# Side-chain changes in an antibody against an anti-sigma factor antagonist

The target was an anti-sigma factor antagonist from Pseudonocardiaceae, or possibly one domain of it: MTDGNEPPTTRISDSPGSSTVHVELVSNDEGRITLCGEIDHGVAPQLDDALDQLLAEGADRLVVDFQRLSFFDSACISALVRAHARVTERGGTVKLVNVDQYAHRVLQISGLLPLFDIEPET

The starting binder was an antibody Fv: VH: QVQLVQSGAEVKKPGSSVKVSCKASGGSSRYLVISWVRQAPGQGLEYLGYIIFRSGFTRYNQKFKGRVTITADKSTSTAYMELSSLRSEDTAVYYCAREDPSPPEDSLFDYWGQGTMVTVSS VL: DVVMTQSPLSLPVTLGQPASISCRSSQSLLSKSGNTKLYWFQQRPGQSPRRLIYKVSNRDSGVPDRFSGSGSGTDFTLKISRVEAEDVGVYYCMQRQHKPKTFGQGTKLEIK

Computed backbone of the complex, before any changes:
Amino acid sequence: MTDGNEPPTTRISDSPGSSTVHVELVSNDEGRITLCGEIDHGVAPQLDDALDQLLAEGADRLVVDFQRLSFFDSACISALVRAHARVTERGGTVKLVNVDQYAHRVLQISGLLPLFDIEPET
Amino acid sequence: QVQLVQSGAEVKKPGSSVKVSCKASGGSSRYLVISWVRQAPGQGLEYLGYIIFRSGFTRYNQKFKGRVTITADKSTSTAYMELSSLRSEDTAVYYCAREDPSPPEDSLFDYWGQGTMVTVSS
Amino acid sequence: DVVMTQSPLSLPVTLGQPASISCRSSQSLLSKSGNTKLYWFQQRPGQSPRRLIYKVSNRDSGVPDRFSGSGSGTDFTLKISRVEAEDVGVYYCMQRQHKPKTFGQGTKLEIK
Repeated sequence: MTDGNEPPTTRISDSPGSSTVHVELVSNDEGRITLCGEIDHGVAPQLDDALDQLLAEGADRLVVDFQRLSFFDSACISALVRAHARVTERGGTVKLVNVDQYAHRVLQISGLLPLFDIEPET
Repeated sequence: QVQLVQSGAEVKKPGSSVKVSCKASGGSSRYLVISWVRQAPGQGLEYLGYIIFRSGFTRYNQKFKGRVTITADKSTSTAYMELSSLRSEDTAVYYCAREDPSPPEDSLFDYWGQGTMVTVSS
Repeated sequence: DVVMTQSPLSLPVTLGQPASISCRSSQSLLSKSGNTKLYWFQQRPGQSPRRLIYKVSNRDSGVPDRFSGSGSGTDFTLKISRVEAEDVGVYYCMQRQHKPKTFGQGTKLEIK
């Protein structure tokens, strides 16, 4: 059940649901984090929480899925950089998938393309 | 320097519950994960589950589903494990152990509490 | 649950002689990223377990270099090149590749 007492913190978007971060273990080794809607400072901490859960489960392959992402800012970028550091310093890997032209450009402007293994949107 | 200090021994009747505490000190609690492991007299080690301090997220060994509850109090850096519907076969030393997924090393169960003897007898 | 089978279960050793403890898992402990999630713990008499080795062969800080781990897939070994009196205790292997985490039965090392 969502918290009905807080004002909406998500920006208006074409996404059908609220802005959120979903976490799933795809296998014993691989976790998937799906970024939905607008990931700003109010939502980006959910990415840290999702990573905490995946690491506690023993995952060492992280896939971050941009398919449903409509907007992200410096808070999300910082969370992605933290996730990369935490996973790779333990010998794991991080892959960004379904990265469209918008997201690719934001990552490029931020100087982060060399940091990530990126699979573009098809 | 990192220390896990557990509550004292307990004697319980069948059908009752026990709650064991584990206070963490000497390290950061930012990414702290506390797991619980038990050891029946003269037997090996058995994993019960974990809690992530920051989010409160828990996961339990299916064998104990419905009987074990793990909680944490971030203000005191203390984790609790409660086991209900006690049986004589639950007689064991209960240990807490930590994981801090901070880089760079694998920290799984790198520090253990001193153990709490729980005796279940009529 | 993944079964971790240790042998021998009891290991009397003469001081200064080598010791070898086998651990076999019922399923591969190799992850898709190439990590093998096998750990070794020591429990001295009356004490809590202490981690010795993580991910097959990596010694923890403060663990003497006479301890070494090796193996792959399903077969793993803990070796002590020269047993000392302080090495008395029970040794456990553990896996975190499969849920739930499971331990071997333990190997009790004693001085003859």

Positions are numbered sequentially along each chain, without an antibody numbering scheme. All structures and binding outcomes here were predicted by a model, and none was measured.

The site had two main parts. The heavy chain lay against a helical surface carrying target D52, Q53, L55, A56 and E57, and reached toward R86, E89 and R90. The light chain mostly met the target's acidic loops around D29 and D60. Each trial was compared with the baseline, the best design up to that point.

## Trial 1: light-chain S to R at position 31

Light-chain S31, in CDR-L1, rested against target D29 and hydrogen-bonded to D60. With arginine there, computed binding went up, and the change entered the baseline.

R31 formed salt bridges with both aspartates and hydrogen bonds to the target backbone at N28 and G58, although some contacts elsewhere were lost. The larger side chain probably fitted against these loops better than serine, but this trial could not separate size from charge.

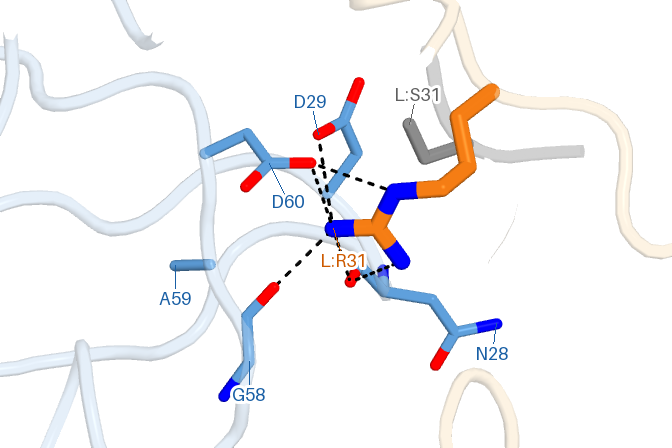
Light-chain S to R at position 31, with the old side chain overlaid in gray, the new one in orange, and target N28, D29, G58 and D60 in blue. Only one of the repeated predictions is pictured each time, with dashes for its possible hydrogen bonds; the discussion ignores those that don't recur across predictions.

## Trial 2: light-chain Q to L at position 97

In CDR-L3, light-chain Q97 lay against target N28. Leucine sent computed binding down and was dropped.

L97 still touched N28, but the pose shifted, and backbone hydrogen bonds linking light-chain R31 and K32 to the target disappeared. Leucine may have offered too little to offset those losses.

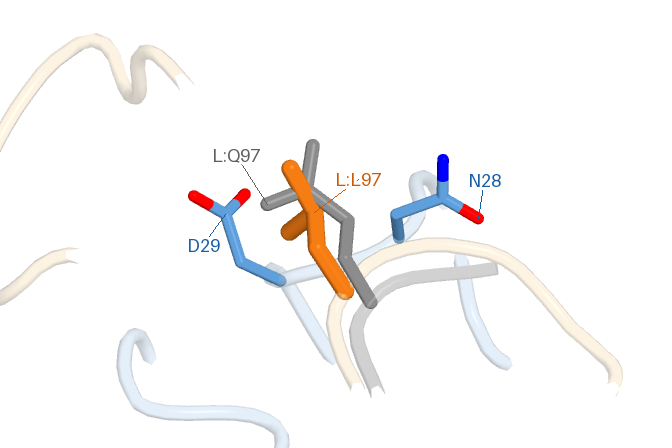
Light-chain Q to L at position 97, beside target N28 and D29.

## Trial 3: heavy-chain F to I at position 57

The ring of heavy-chain F57, in CDR-H2, leaned on target Q53. Computed binding fell when isoleucine replaced it, so phenylalanine stayed.

I57 kept the Q53 contact, but nearby heavy-chain R59 no longer packed against target E57. A flat ring may have supported this patch better than a smaller, branched side chain.

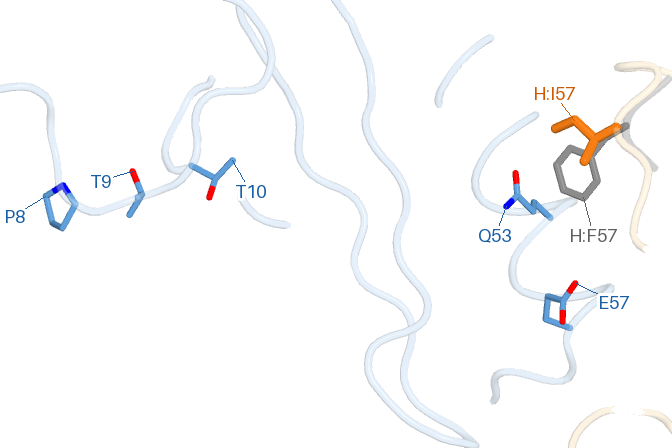
Heavy-chain F to I at position 57, with target Q53, E57 and P8 through T10.

## Trial 4: light-chain Q to Y at position 97

Light-chain Q97, still against target N28, was next changed to tyrosine. Computed binding held about level, and the baseline kept glutamine.

Y97 touched both target N28 and D29, and light-chain K37 gained a salt bridge to D29. The same backbone hydrogen bonds were lost as with leucine, so the extra contact with D29 may have made up the difference.

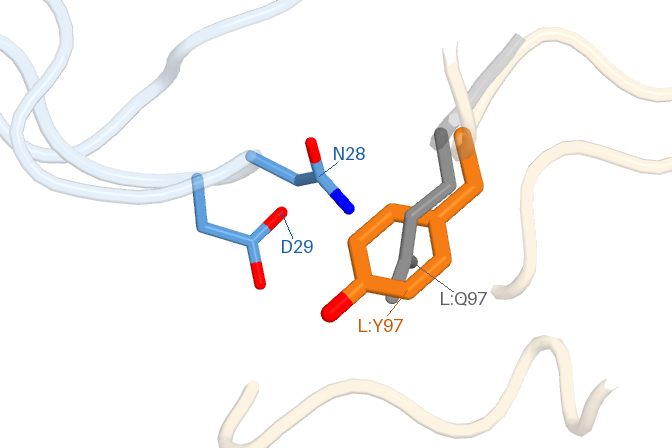
Light-chain Q to Y at position 97, near target N28 and D29.

## Trial 5: heavy-chain P to S at position 103 and light-chain R to S at position 31

Heavy-chain P103, in CDR-H3, only grazed target R90, while light-chain R31 engaged N28, D29, G58 and D60. With serine at both positions, computed binding went down, and the pair was set aside.

Heavy-chain S103 remained marginal, and light-chain S31 hardly reached target D29 and D60. Undoing the first trial's gain was a plausible cause, though the heavy-chain change was not tested alone.

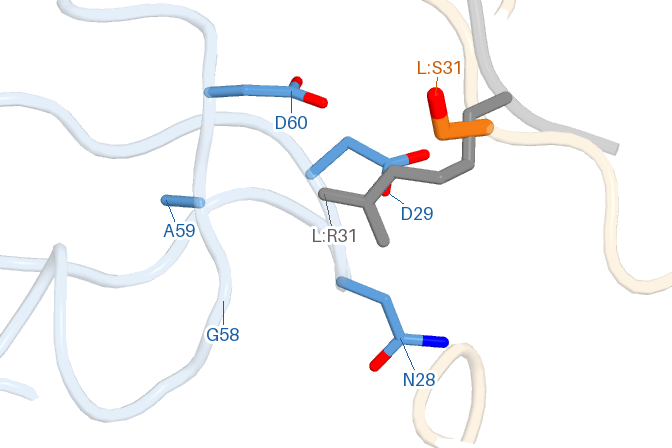
Light-chain R to S at position 31, facing target N28, D29, G58 and D60.

## Trial 6: heavy-chain R to S at position 59 and light-chain S to D at position 33

Heavy-chain R59, in CDR-H2, packed against target E57 and formed a salt bridge with it. Light-chain S33, in CDR-L1, hydrogen-bonded to target D29 and D60. Changing both drove computed binding sharply down, and neither change was kept.

Heavy-chain S59 made only a hydrogen bond to E57, while light-chain D33 placed a negative charge beside D60. Lost attraction and added repulsion could both have hurt on this acidic surface, in unknown proportions.

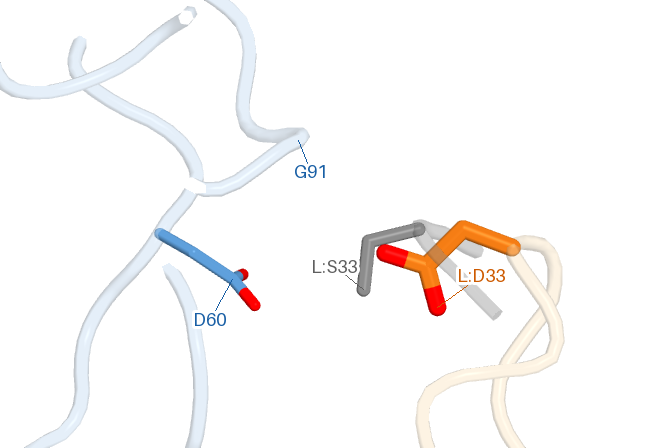
Light-chain S to D at position 33, with the old binder overlaid on the new pose near target D60 and G91.

## Trial 7: heavy-chain P to S at position 103 and light-chain Q to N at position 97

Heavy-chain P103 sat at the fringe of target R90, and light-chain Q97 rested on N28. Together, serine and asparagine raised computed binding, and both joined the baseline.

The pose shifted, yet each new residue only brushed its predecessor's partner. The contacts did not explain the gain, and neither change could take the credit alone.

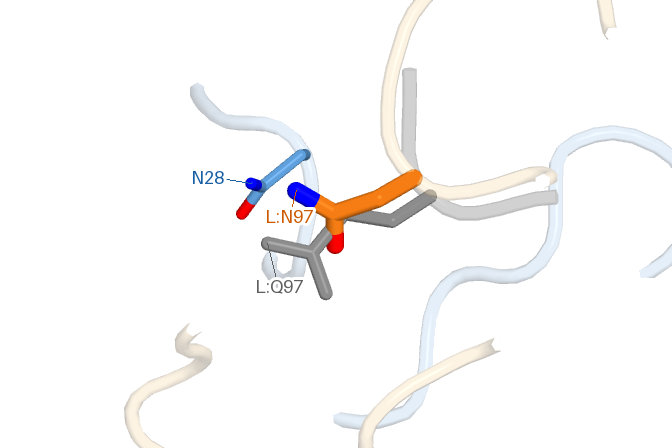
Light-chain Q to N at position 97, next to target N28.

## Trial 8: heavy-chain I to R at position 52 and P to S at position 104

Heavy-chain I52, in CDR-H2, nestled against target D52, Q53 and A56, while P104, in CDR-H3, skimmed target E89 and R90. Computed binding dropped steeply with the two changes, so the baseline stood.

Heavy-chain R52 added a salt bridge to target D49 and a hydrogen bond to Q53, and heavy-chain S104 met E89. However, the pose moved, heavy-chain R54 lost its salt bridge to target D52, and heavy-chain Y31 left R86. The long arginine may have disturbed a close fit, though removing the proline could also have mattered.

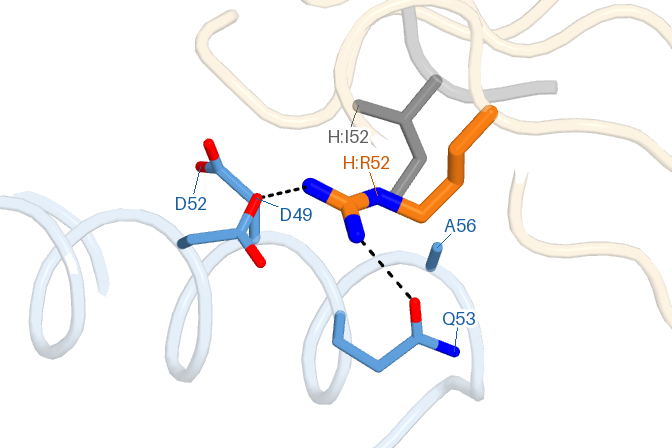
Heavy-chain I to R at position 52, among target D49, D52, Q53 and A56.

## Trial 9: heavy-chain P to Y at position 104

Heavy-chain P104, in faint contact with target E89 and R90, was now changed alone. Tyrosine lowered computed binding and was not retained.

Y104 settled against E89 with no contacts lost elsewhere, leaving the decline unexplained. The bulky ring may have suited the loop poorly.

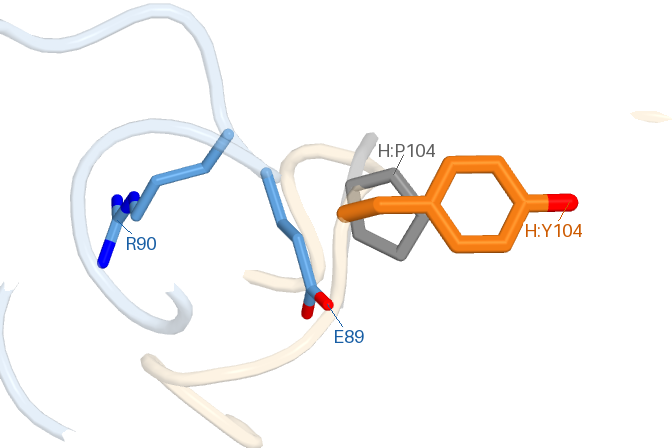
Heavy-chain P to Y at position 104, beside target E89 and R90.

## Trial 10: heavy-chain S to N at position 55

Heavy-chain S55, in CDR-H2, lay just within reach of target D49. Computed binding went down with asparagine, so serine remained.

N55 lightly touched target D49 and D52, and heavy-chain R54 gained a salt bridge to D49. Nothing in these contacts accounted for the loss.

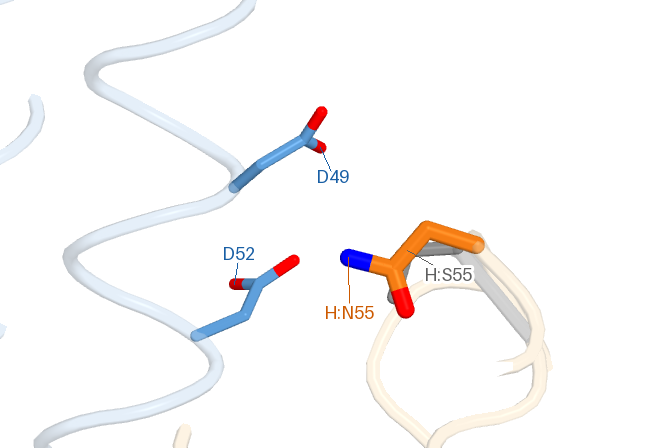
Heavy-chain S to N at position 55, near target D49 and D52.

## Trial 11: heavy-chain P to K at position 104

Lysine was next to replace heavy-chain P104 at the edge of target E89 and R90. Computed binding was essentially unchanged, and the baseline kept proline.

K104 lay against E89 without forming a salt bridge. Since tyrosine also reached E89, touching that residue apparently brought little benefit in itself.

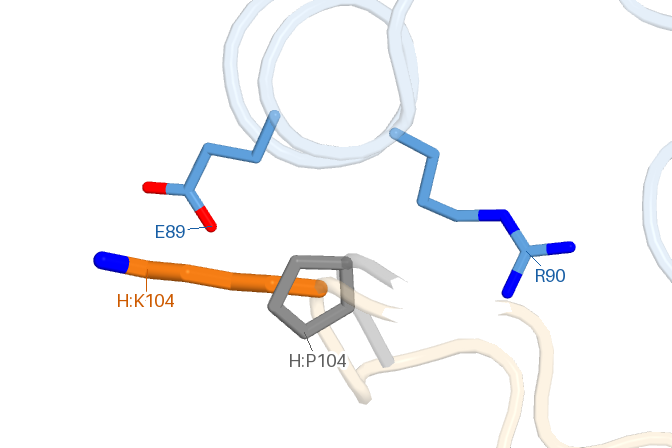
Heavy-chain P to K at position 104, with target E89 and R90.

## Trial 12: light-chain K to W at position 32

Light-chain K32, in CDR-L1, made a backbone hydrogen bond to target D29 and lay against R61, despite their like charges. Tryptophan brought computed binding down, and lysine stayed.

W32 preserved both contacts and removed the charge pairing, but light-chain N35 lost its packing against target D60. The large ring may have unsettled the loop enough to outweigh any relief from repulsion.

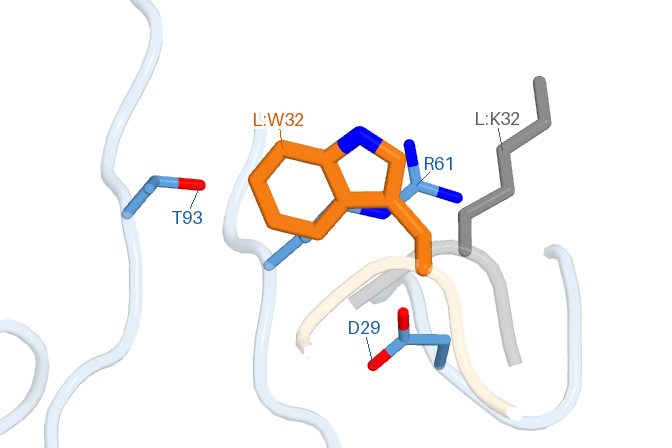
Light-chain K to W at position 32, alongside target D29, R61 and T93.

## Trial 13: light-chain R to V at position 31

Light-chain R31 held salt bridges to target D29 and D60 and hydrogen bonds to the backbone of N28 and G58. Swapping it for valine left computed binding about the same, and arginine remained in the baseline.

V31 kept only the packing against D29, while light-chain K37 picked up a hydrogen bond to the G58 backbone and light-chain K99 reached target L25. Positive charge at position 31 therefore seemed dispensable, perhaps because valine filled enough space and other residues compensated.

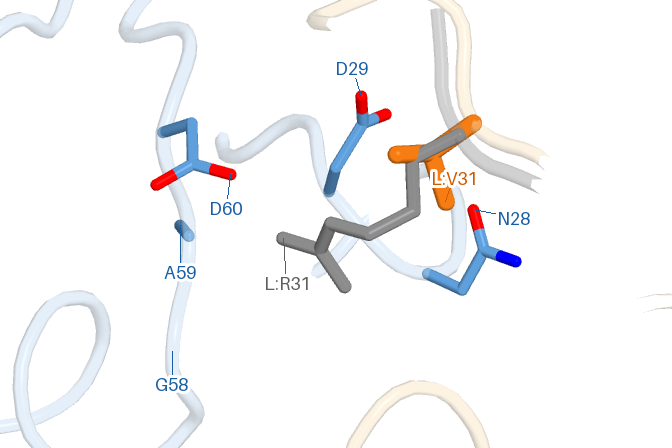
Light-chain R to V at position 31, facing target N28, D29, G58 and D60.

## Trial 14: heavy-chain P to L at position 101

Heavy-chain P101, in CDR-H3, touched target L55 and made a backbone hydrogen bond to R90. Computed binding rose with leucine, which was carried forward.

L101 kept those contacts and extended across target D52 and A56. Backbone hydrogen bonds also appeared between heavy-chain S103 and target R90, and between light-chain R96 and target L55. Leucine probably covered the helix's small hydrophobic patch more fully, and may have let the loop settle closer.

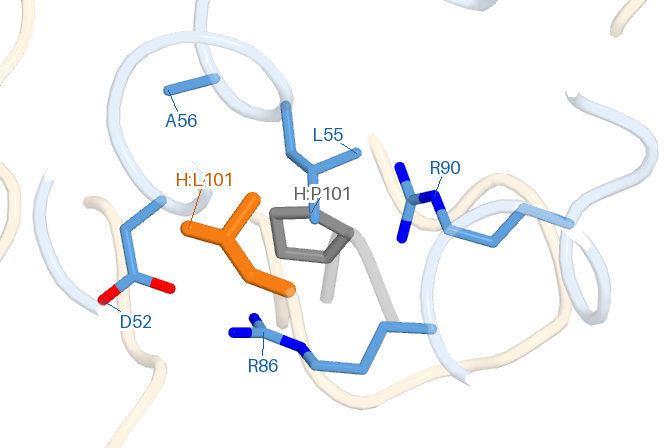
Heavy-chain P to L at position 101, with target D52, L55, A56, R86 and R90.

## The resulting design

The best design overall came from trial 14: VH: QVQLVQSGAEVKKPGSSVKVSCKASGGSSRYLVISWVRQAPGQGLEYLGYIIFRSGFTRYNQKFKGRVTITADKSTSTAYMELSSLRSEDTAVYYCAREDLSSPEDSLFDYWGQGTMVTVSS VL: DVVMTQSPLSLPVTLGQPASISCRSSQSLLRKSGNTKLYWFQQRPGQSPRRLIYKVSNRDSGVPDRFSGSGSGTDFTLKISRVEAEDVGVYYCMQRNHKPKTFGQGTKLEIK

It combined light-chain S to R at position 31 and Q to N at position 97 with heavy-chain P to L at position 101 and P to S at position 103. Its computed binding was far above that of the start, and its interface was predicted with confidence.

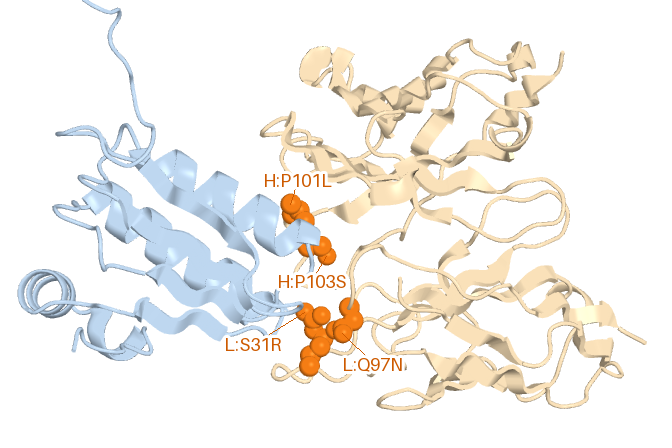
The final complex, with the target in pale blue, the binder in pale orange and the changed side chains as orange spheres.

## What this target wants from a binder

On the target's helix from D52 to A56, the predictions favored hydrophobic side chains: leucine at heavy-chain position 101 and an aromatic ring at 57, alongside isoleucine at 52. Salt bridges bordered that patch, joining heavy-chain R54 to target D52, heavy-chain R59 and light-chain K99 to target E57, and heavy-chain E99 to target R90.

At the acidic loops, they favored more bulk than serine at light-chain position 31, where valine did about as well as arginine. Light-chain S33 and K37 supplied a hydrogen bond and a positive charge to target D60. Light-chain N97 and heavy-chain S103 were supported only as a pair.

The predictions disfavored light-chain W32 and L97 and heavy-chain N55, I57 and Y104. The largest computed losses came from pairing heavy-chain S59 with light-chain D33, and heavy-chain R52 with S104. Overall, they favored fuller packing that preserved the surrounding polar contacts, while an extra salt bridge was no guarantee of a gain.